Minibinder design against an HMA domain-containing protein from Bacillota

The target is an HMA (heavy-metal-associated) domain-containing protein from Bacillota, possibly a single domain of a longer chain.

Target sequence: MKIIVNVAMKQDDIIKTVEAVEGLEAKFIEKKGLKLYFEVNESQKDPAAYVKKVLKAVPQYGALYYAVENVK

The binder is a helical miniprotein of 78 residues.

Starting binder sequence: QSLKEIAKEAVDKVEGTSVAEEVKRAFYKVADSGSLREYRREFRKLSDIVDDYAENEDEFDEAVAEAYVMILDALQNQ

Predicted structure:
């Protein structure tokens, strides 16, 4: 299953952070402008919400606007 | 803060940029929506337009990207 992280800044850092999320096995697929596509396992019911919670816990991202979406 | 207020703030962010009028109009249509259903429909159109511009530009305008994400985040926090 896939998710999209929408963000304009710190994209490279955010890719590393998402791929480091334990248990999710996130793999970066590609960037399309502000959209970062990841393939993730099925360990989470709502992986986008889980990743959003993880990003919210990173103080360095506190000034950023970002949103995470589930994709089929 | 209401979805309409957030969309108006997003419009204010893009008004000050040199982004194409097609993009600005897409933001206007979201802000002018009269129902949640209409808001979501216009946002889908905005999303498609933003995707096209973001893919065709090496660096997409950060203020426009932030405005788009503000609306997306607000919709997800409903």
């Amino acid at each position: 299953m896939k998710i999209i992280v929408n963000v304009a800044m710190k994209q490279d850092d955010i890719i590393k952070t998402v791929e480091a999320v334990e248990g999710l096995e996130a793999k970066f697929i590609e960037k399309k402008g502000l959209k970062l596509y990841f393939e993730v396992n099925e360990s989470q019911k709502d992986p986008a919400a889980y990743v959003k919670k993880v990003l919210k816990a990173v103080p360095q991202y506190g000034a950023l606007y970002y949103a995470v979406e589930n994709v089929k | 803060q209401s979805l309409k207020e957030i969309a108006k703030e997003a419009v204010d962010k893009v008004e000050g940029t040199s982004v194409a009028e097609e993009v600005k109009r897409a933001f206007y249509k979201v802000a002018d929506s009269g129902s949640l259903r209409e808001y979501r429909r216009e946002f889908r159109k905005l999303s498609d337009i933003v995707d096209d511009y973001a893919e065709n530009e090496d660096e997409f305008d950060e203020a426009v990207a932030e405005a788009y994400v503000m609306i997306l985040d607000a919709l997800q926090n409903q």

The site on the target combines strand residues (Asn6, Lys35, Ala67 to Glu69), loop residues (Met9, Leu34, Tyr65, Tyr66) and the helical Lys52. The starting binder meets it mainly through helix 4. All structures and binding outcomes here are computed predictions, not measurements. Mutations are always in the binder, and each variant is built on and compared with the incumbent, the best design so far.

1. Ala65Tyr and Met70Tyr replace helix 4 residues that rest on target Leu34 and Tyr65, respectively. Predicted binding is reduced. The variant cannot be placed reliably on the target, so its contacts are unknown. One or both rings may be too bulky for this face.

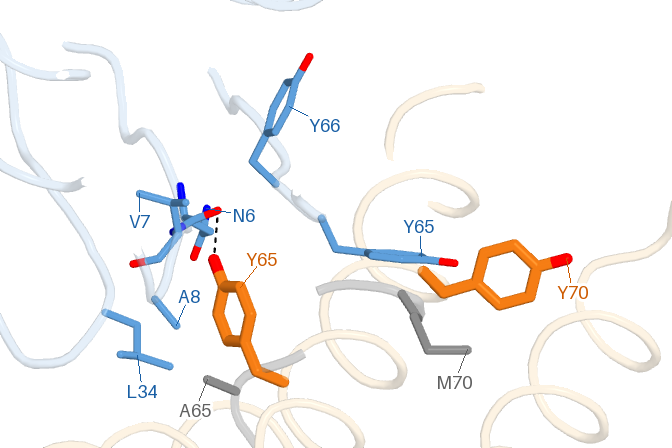
Ala65Tyr and Met70Tyr near target Leu34 and Tyr65, with old side chains gray, new ones orange and target residues blue. Dashes in these pictures mark polar contacts in a single prediction; the description keeps to bonds found in a majority of the models.

2. Gln76Leu changes a helix 4 residue that hydrogen-bonds to the backbone of target Val68. It is expected to help, and is carried forward. Leucine gives up that bond and lies against target Glu69, probably covering the nonpolar stem of its side chain.

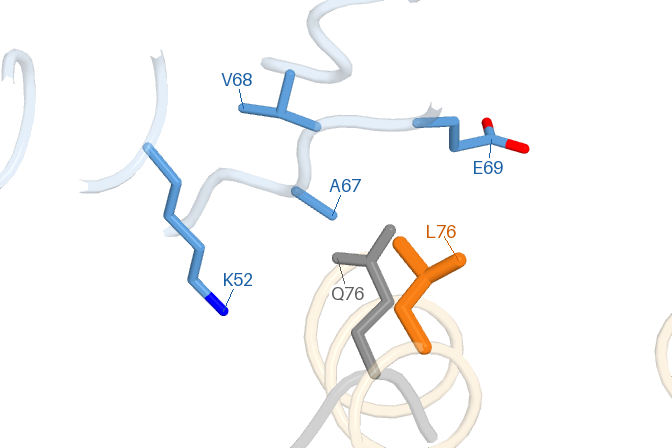
Gln76Leu with target Val68 and Glu69.

3. Lys13Arg alters a helix 1 residue that grazes target Tyr65, while Val69Ile alters a helix 4 residue touching target Asn6, Tyr65, Tyr66 and Ala67. Predicted binding is greatly improved, and both mutations enter the incumbent. Arginine hydrogen-bonds to Tyr65, and isoleucine trades Ala67 for target Val7, while binder Asp73 picks up Ala67. Longer polar reach and fuller nonpolar packing could each contribute.

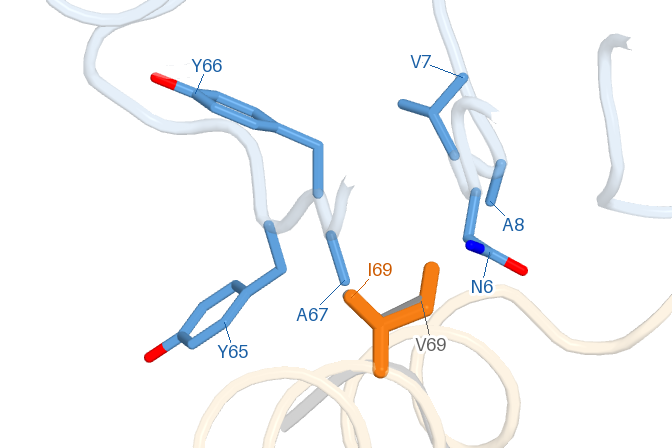
Val69Ile among target Asn6, Val7, Tyr65, Tyr66 and Ala67.

4. Arg13Asn and Leu76Lys replace the hydrogen-bond partner of target Tyr65 and the leucine against target Glu69. This is a far poorer predicted binder. Asparagine, probably too short, makes no lasting contact, and binder Asp73 leaves target Ala67. Lysine still lies against Glu69 but forms no salt bridge despite the opposite charges.

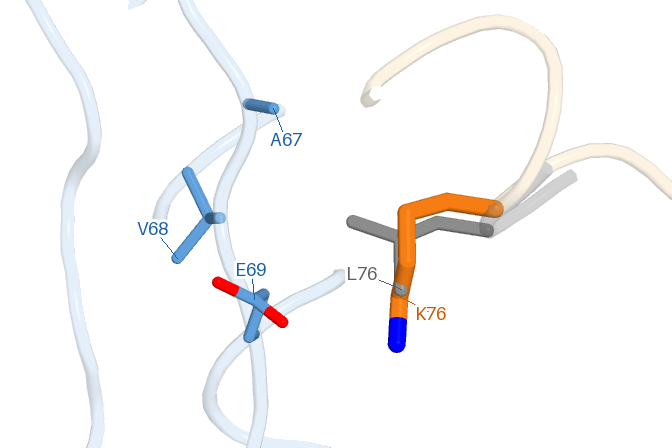
Leu76Lys beside target Glu69.

5. Phe60Met, in the loop before helix 4, and Tyr68Leu, within that helix, replace two aromatic residues pressed against target Leu34. Predicted binding falls sharply. Both replacements only brush Leu34, although binder Ile69 now reaches it. Removing both rings plausibly leaves this hydrophobic side chain poorly covered.

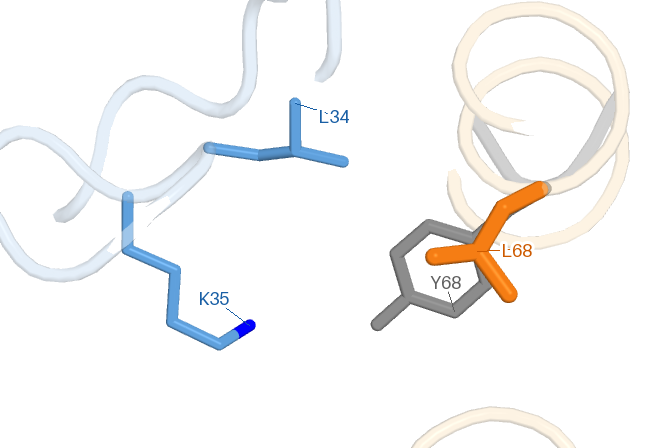
Tyr68Leu with target Leu34 and Lys35.

6. Val50Ile and Asp51Gln change helix 3, where the valine skims target Leu34 and the aspartate forms a salt bridge with target Lys35. The pair is expected to hurt badly. Isoleucine gets no better hold on Leu34, and glutamine touches Lys35 without pairing charges. Binder Phe60, Leu72 and Asp73 also lose contacts, suggesting that the bridge helps position the binder.

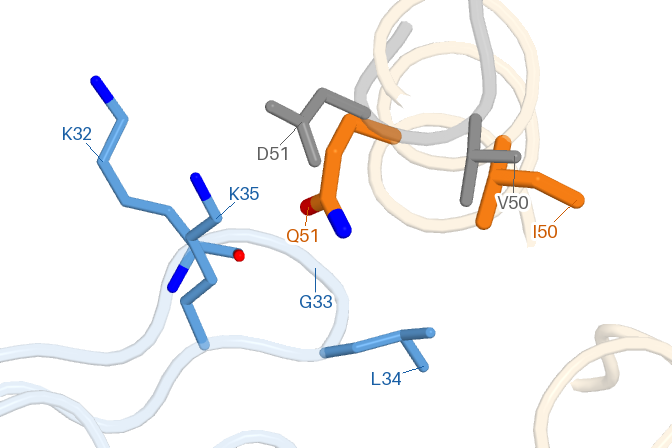
Val50Ile and Asp51Gln near target Leu34 and Lys35.

7. Glu55Val replaces a helix 3 residue lying along target Lys32, and Phe60His replaces a ring against target Leu34. Predicted binding is much reduced. Both contacts persist, but binder Asp51 loses its salt bridge to target Lys35. That loss, the removal of an acid near Lys32, or a more polar ring beside Leu34 could be responsible.

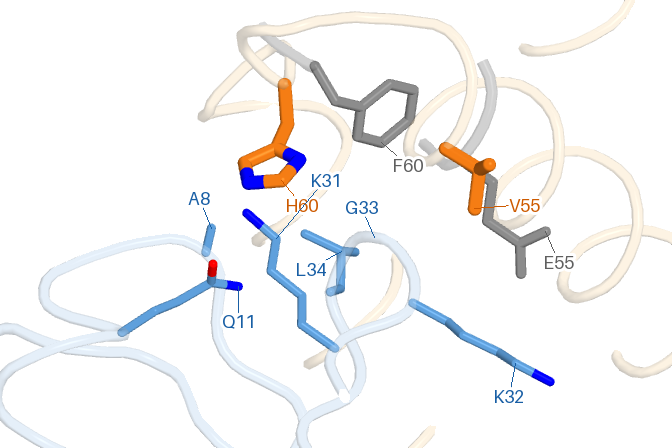
Glu55Val and Phe60His by target Lys32 and Leu34.

8. Asp73Asn neutralizes a helix 4 residue that forms a salt bridge with target Lys52 and touches target Ala67. The result is a poorer predicted binder. Asparagine keeps Ala67 and hydrogen-bonds to the backbone of target Tyr66, while binder Ile69 loses target Val7. The new bond apparently does not offset the lost charge pair and altered packing.

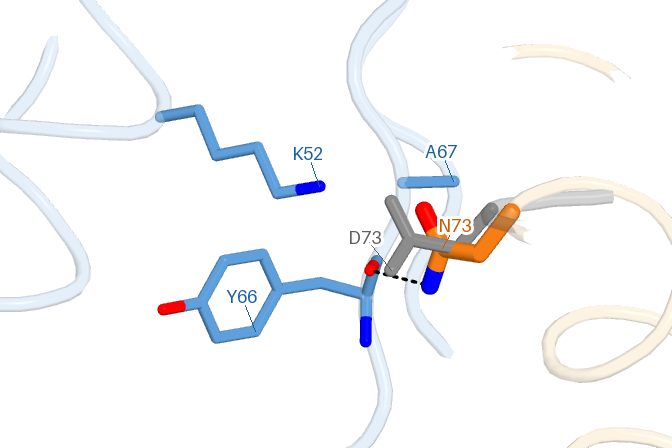
Asp73Asn with target Lys52, Tyr66 and Ala67.

9. Asp73Tyr puts an aromatic ring in place of the same aspartate, the partner of target Lys52 and Ala67. Predicted binding drops steeply. Tyrosine touches both but cannot form the salt bridge. New helix 3 contacts with target Gly33 and Lys35 suggest that its bulk shifts the binder.

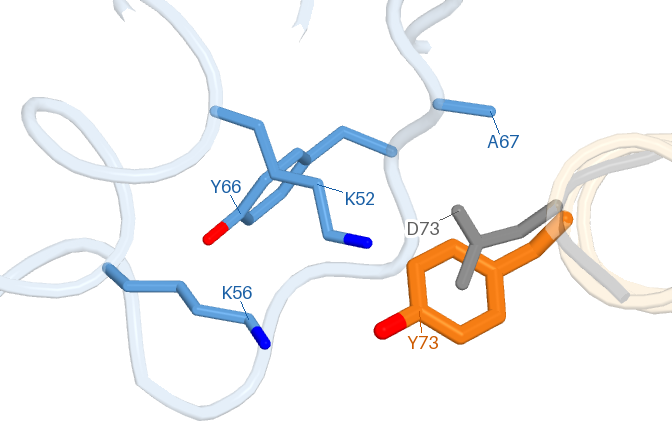
Asp73Tyr near target Lys52 and Ala67.

10. Leu72Tyr enlarges a helix 4 residue seated on target Asn6, Ala67 and Glu69. It is expected to hurt considerably. Tyrosine keeps Asn6 and Glu69, even hydrogen-bonding to the latter, but both it and binder Asp73 lose Ala67. A close fit to the strand seems to matter more than an added hydrogen bond.

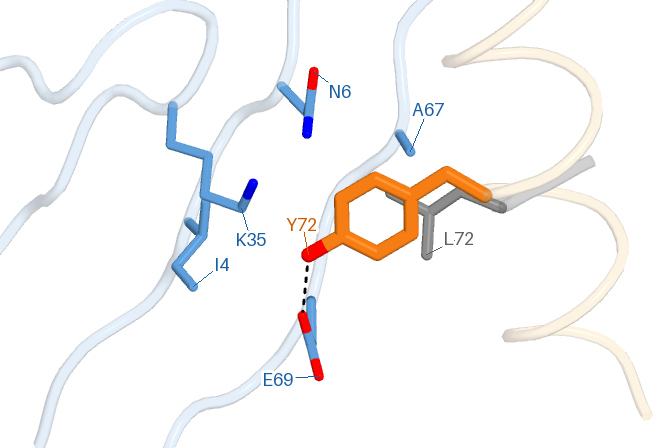
Leu72Tyr over target Asn6, Ala67 and Glu69.

11. Glu66Trp replaces a helix 4 residue resting against target Tyr65. The variant is a much poorer predicted binder. Tryptophan still meets Tyr65, but binder Asp73 loses target Ala67. The large ring may disturb how the helix sits, though the contacts explain little of the drop.

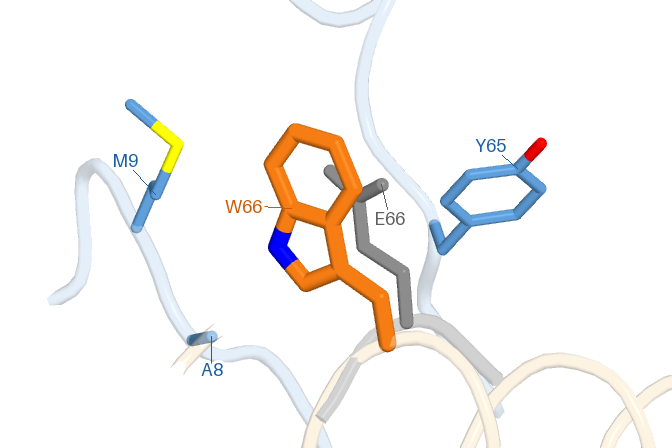
Glu66Trp near target Ala8, Met9 and Tyr65.

12. Asp52Tyr changes a helix 3 residue with no stable target contact, and Glu66Asn shortens the side chain against target Tyr65. Predicted binding is improved, so both are kept. The new tyrosine stays clear of the target, and asparagine retains Tyr65. A compact neutral residue may suit that spot, but the contacts neither explain the gain nor show which mutation supplies it.

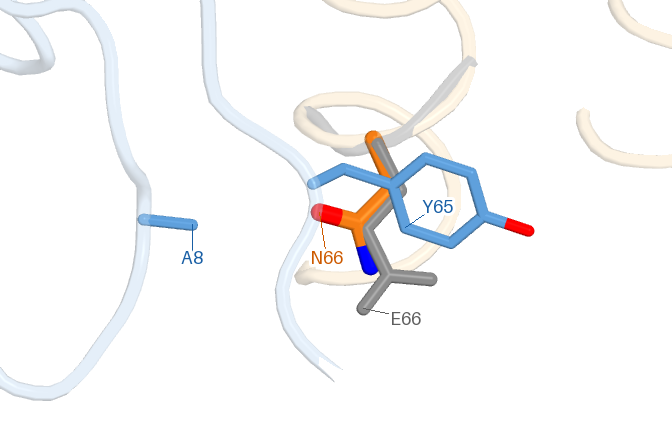
Glu66Asn beside target Ala8 and Tyr65.

13. Phe60Leu replaces the loop ring on target Leu34, and Ala63Gly trims a helix 4 residue that does not engage the target. Predicted binding is essentially unchanged, and the incumbent stays. Leucine only grazes Leu34, and glycine makes no contact. The ring at 60 seems dispensable here, perhaps because binder Tyr68 still covers Leu34.

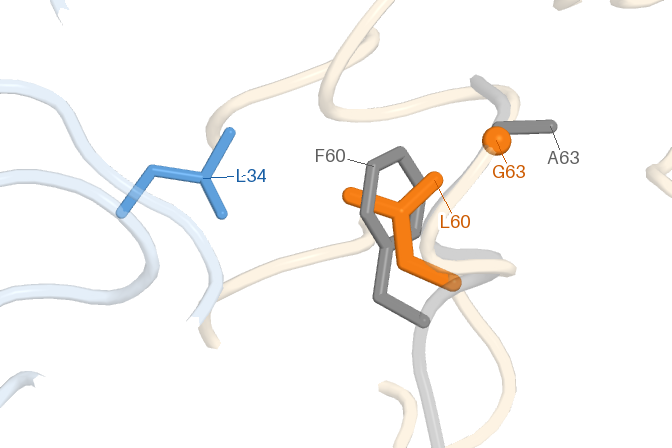
Phe60Leu next to target Leu34.

14. Ser47Asp changes a helix 3 residue that brushes target Lys35, and Asn66Pro changes the one against target Tyr65. Together they are expected to hurt. Asp47 forms a salt bridge with Lys35, but binder Asp51 loses its own. Proline keeps Tyr65, while binder Glu55 and Glu62 lose target Lys32 and Met9. The acids may compete for one lysine, and proline may distort helix 4.

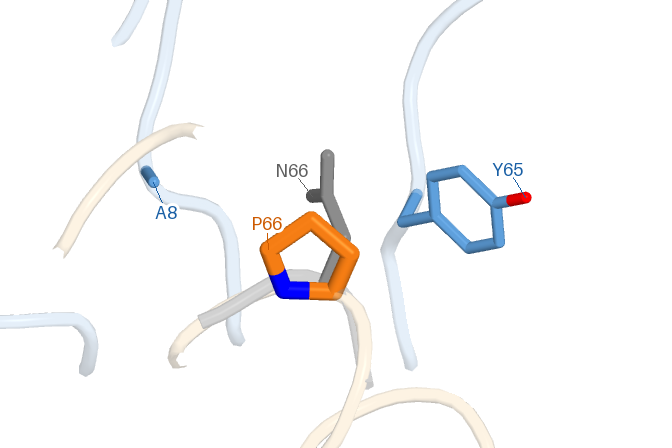
Asn66Pro near target Ala8 and Tyr65.

15. Asp32Gly, at a helix 2 position with no regular target contact, accompanies Phe60Leu at the contact with target Leu34. The variant is about as good a predicted binder as the incumbent, which stands. Glycine stays out of the interface and leucine again skims Leu34, supporting some tolerance at 60.

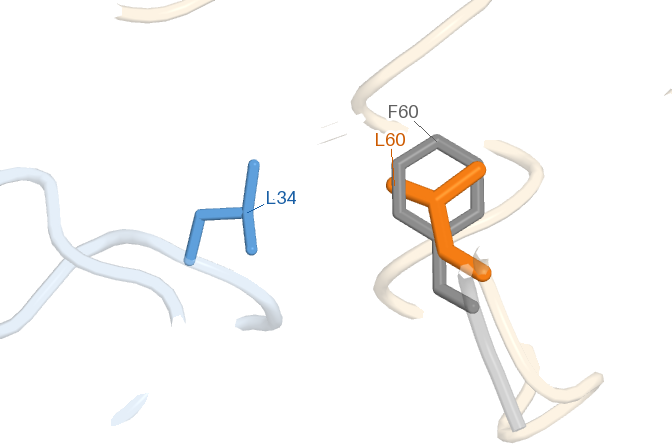
Phe60Leu with target Leu34.

16. Ser47Glu replaces the serine grazing target Lys35, and Asp73Ala removes the acid paired with target Lys52. Predicted binding holds roughly level, and neither is adopted. Glutamate forms a salt bridge with Lys35, though close to the like charge of target Glu69, while alanine lightly touches target Tyr66 and Ala67. The new bridge may offset the lost one, or alanine may simply fit better than asparagine or tyrosine.

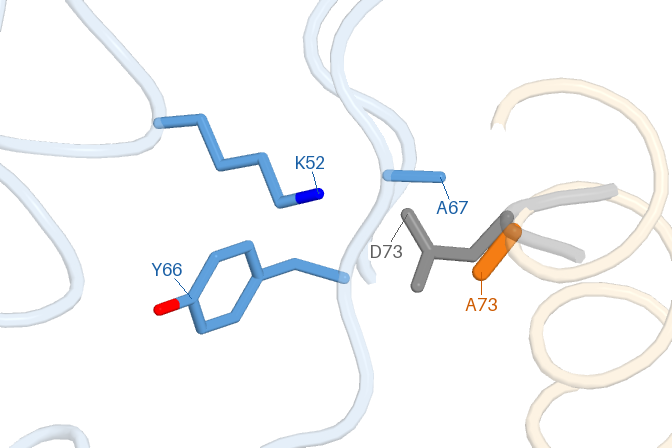
Asp73Ala with target Lys52, Tyr66 and Ala67.

17. Asp12Ala in helix 1 and Tyr28Arg in helix 2 change residues without lasting target contacts. They are expected to make little difference, and the incumbent remains. Neither replacement engages the target, which probably explains why the charge changes are tolerated.

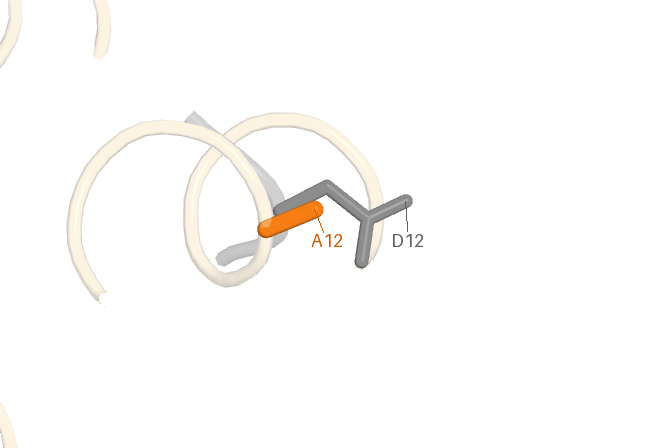
Asp12Ala, with no target residue near enough to draw.

18. Asp51Tyr replaces the helix 3 acid that pairs with target Lys35. Predicted binding is severely reduced. Tyrosine touches the lysine without a salt bridge, and binder Glu55, Phe60 and Leu72 lose target Lys32, Leu34 and Glu69, respectively. As with glutamine, the spreading losses suggest that the aspartate anchors the binder.

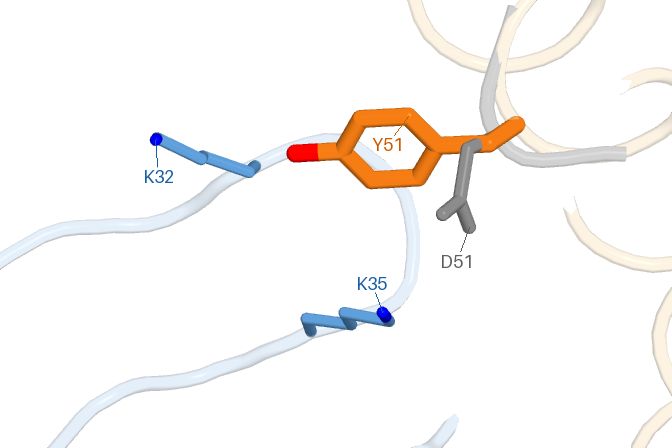
Asp51Tyr near target Lys32 and Lys35.

The best design is variant 12, which carries Lys13Arg, Asp52Tyr, Glu66Asn, Val69Ile and Gln76Leu. It is a far better predicted binder than the starting design, with a confidently modelled interface.

Final binder sequence: QSLKEIAKEAVDRVEGTSVAEEVKRAFYKVADSGSLREYRREFRKLSDIVDYYAENEDEFDEAVANAYIMILDALLNQ

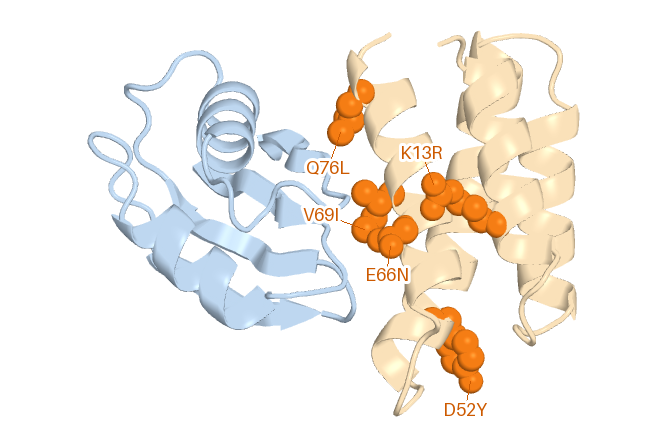
The final complex, with the target pale blue, the binder pale orange and side chains that differ from the start as orange spheres.

For this target, the predictions favor a closely fitted, largely nonpolar helix 4: Ile69 against target Asn6, Val7, Tyr65 and Tyr66, Leu72 over target Ala67, and Leu76 along target Glu69. Target Tyr65 is met by binder Arg13, Met70 and a compact Asn66, although the benefits of Arg13, Asn66 and Ile69 appear only in paired changes. Target Leu34 calls for hydrophobic cover from binder Ala65, Tyr68 and position 60, where phenylalanine or leucine serves.

The predictions also favor acids facing the target's lysines. Binder Asp51 opposite Lys35 has the strongest support, since every variant that loses this bridge fares worse. Binder Asp73 opposite Lys52 is preferred to asparagine or tyrosine, though alanine is tolerated alongside Glu47. They disfavor large aromatic replacements at binder positions 51, 66, 72 and 73, tyrosines at both 65 and 70, and removing the rings at 60 and 68 together.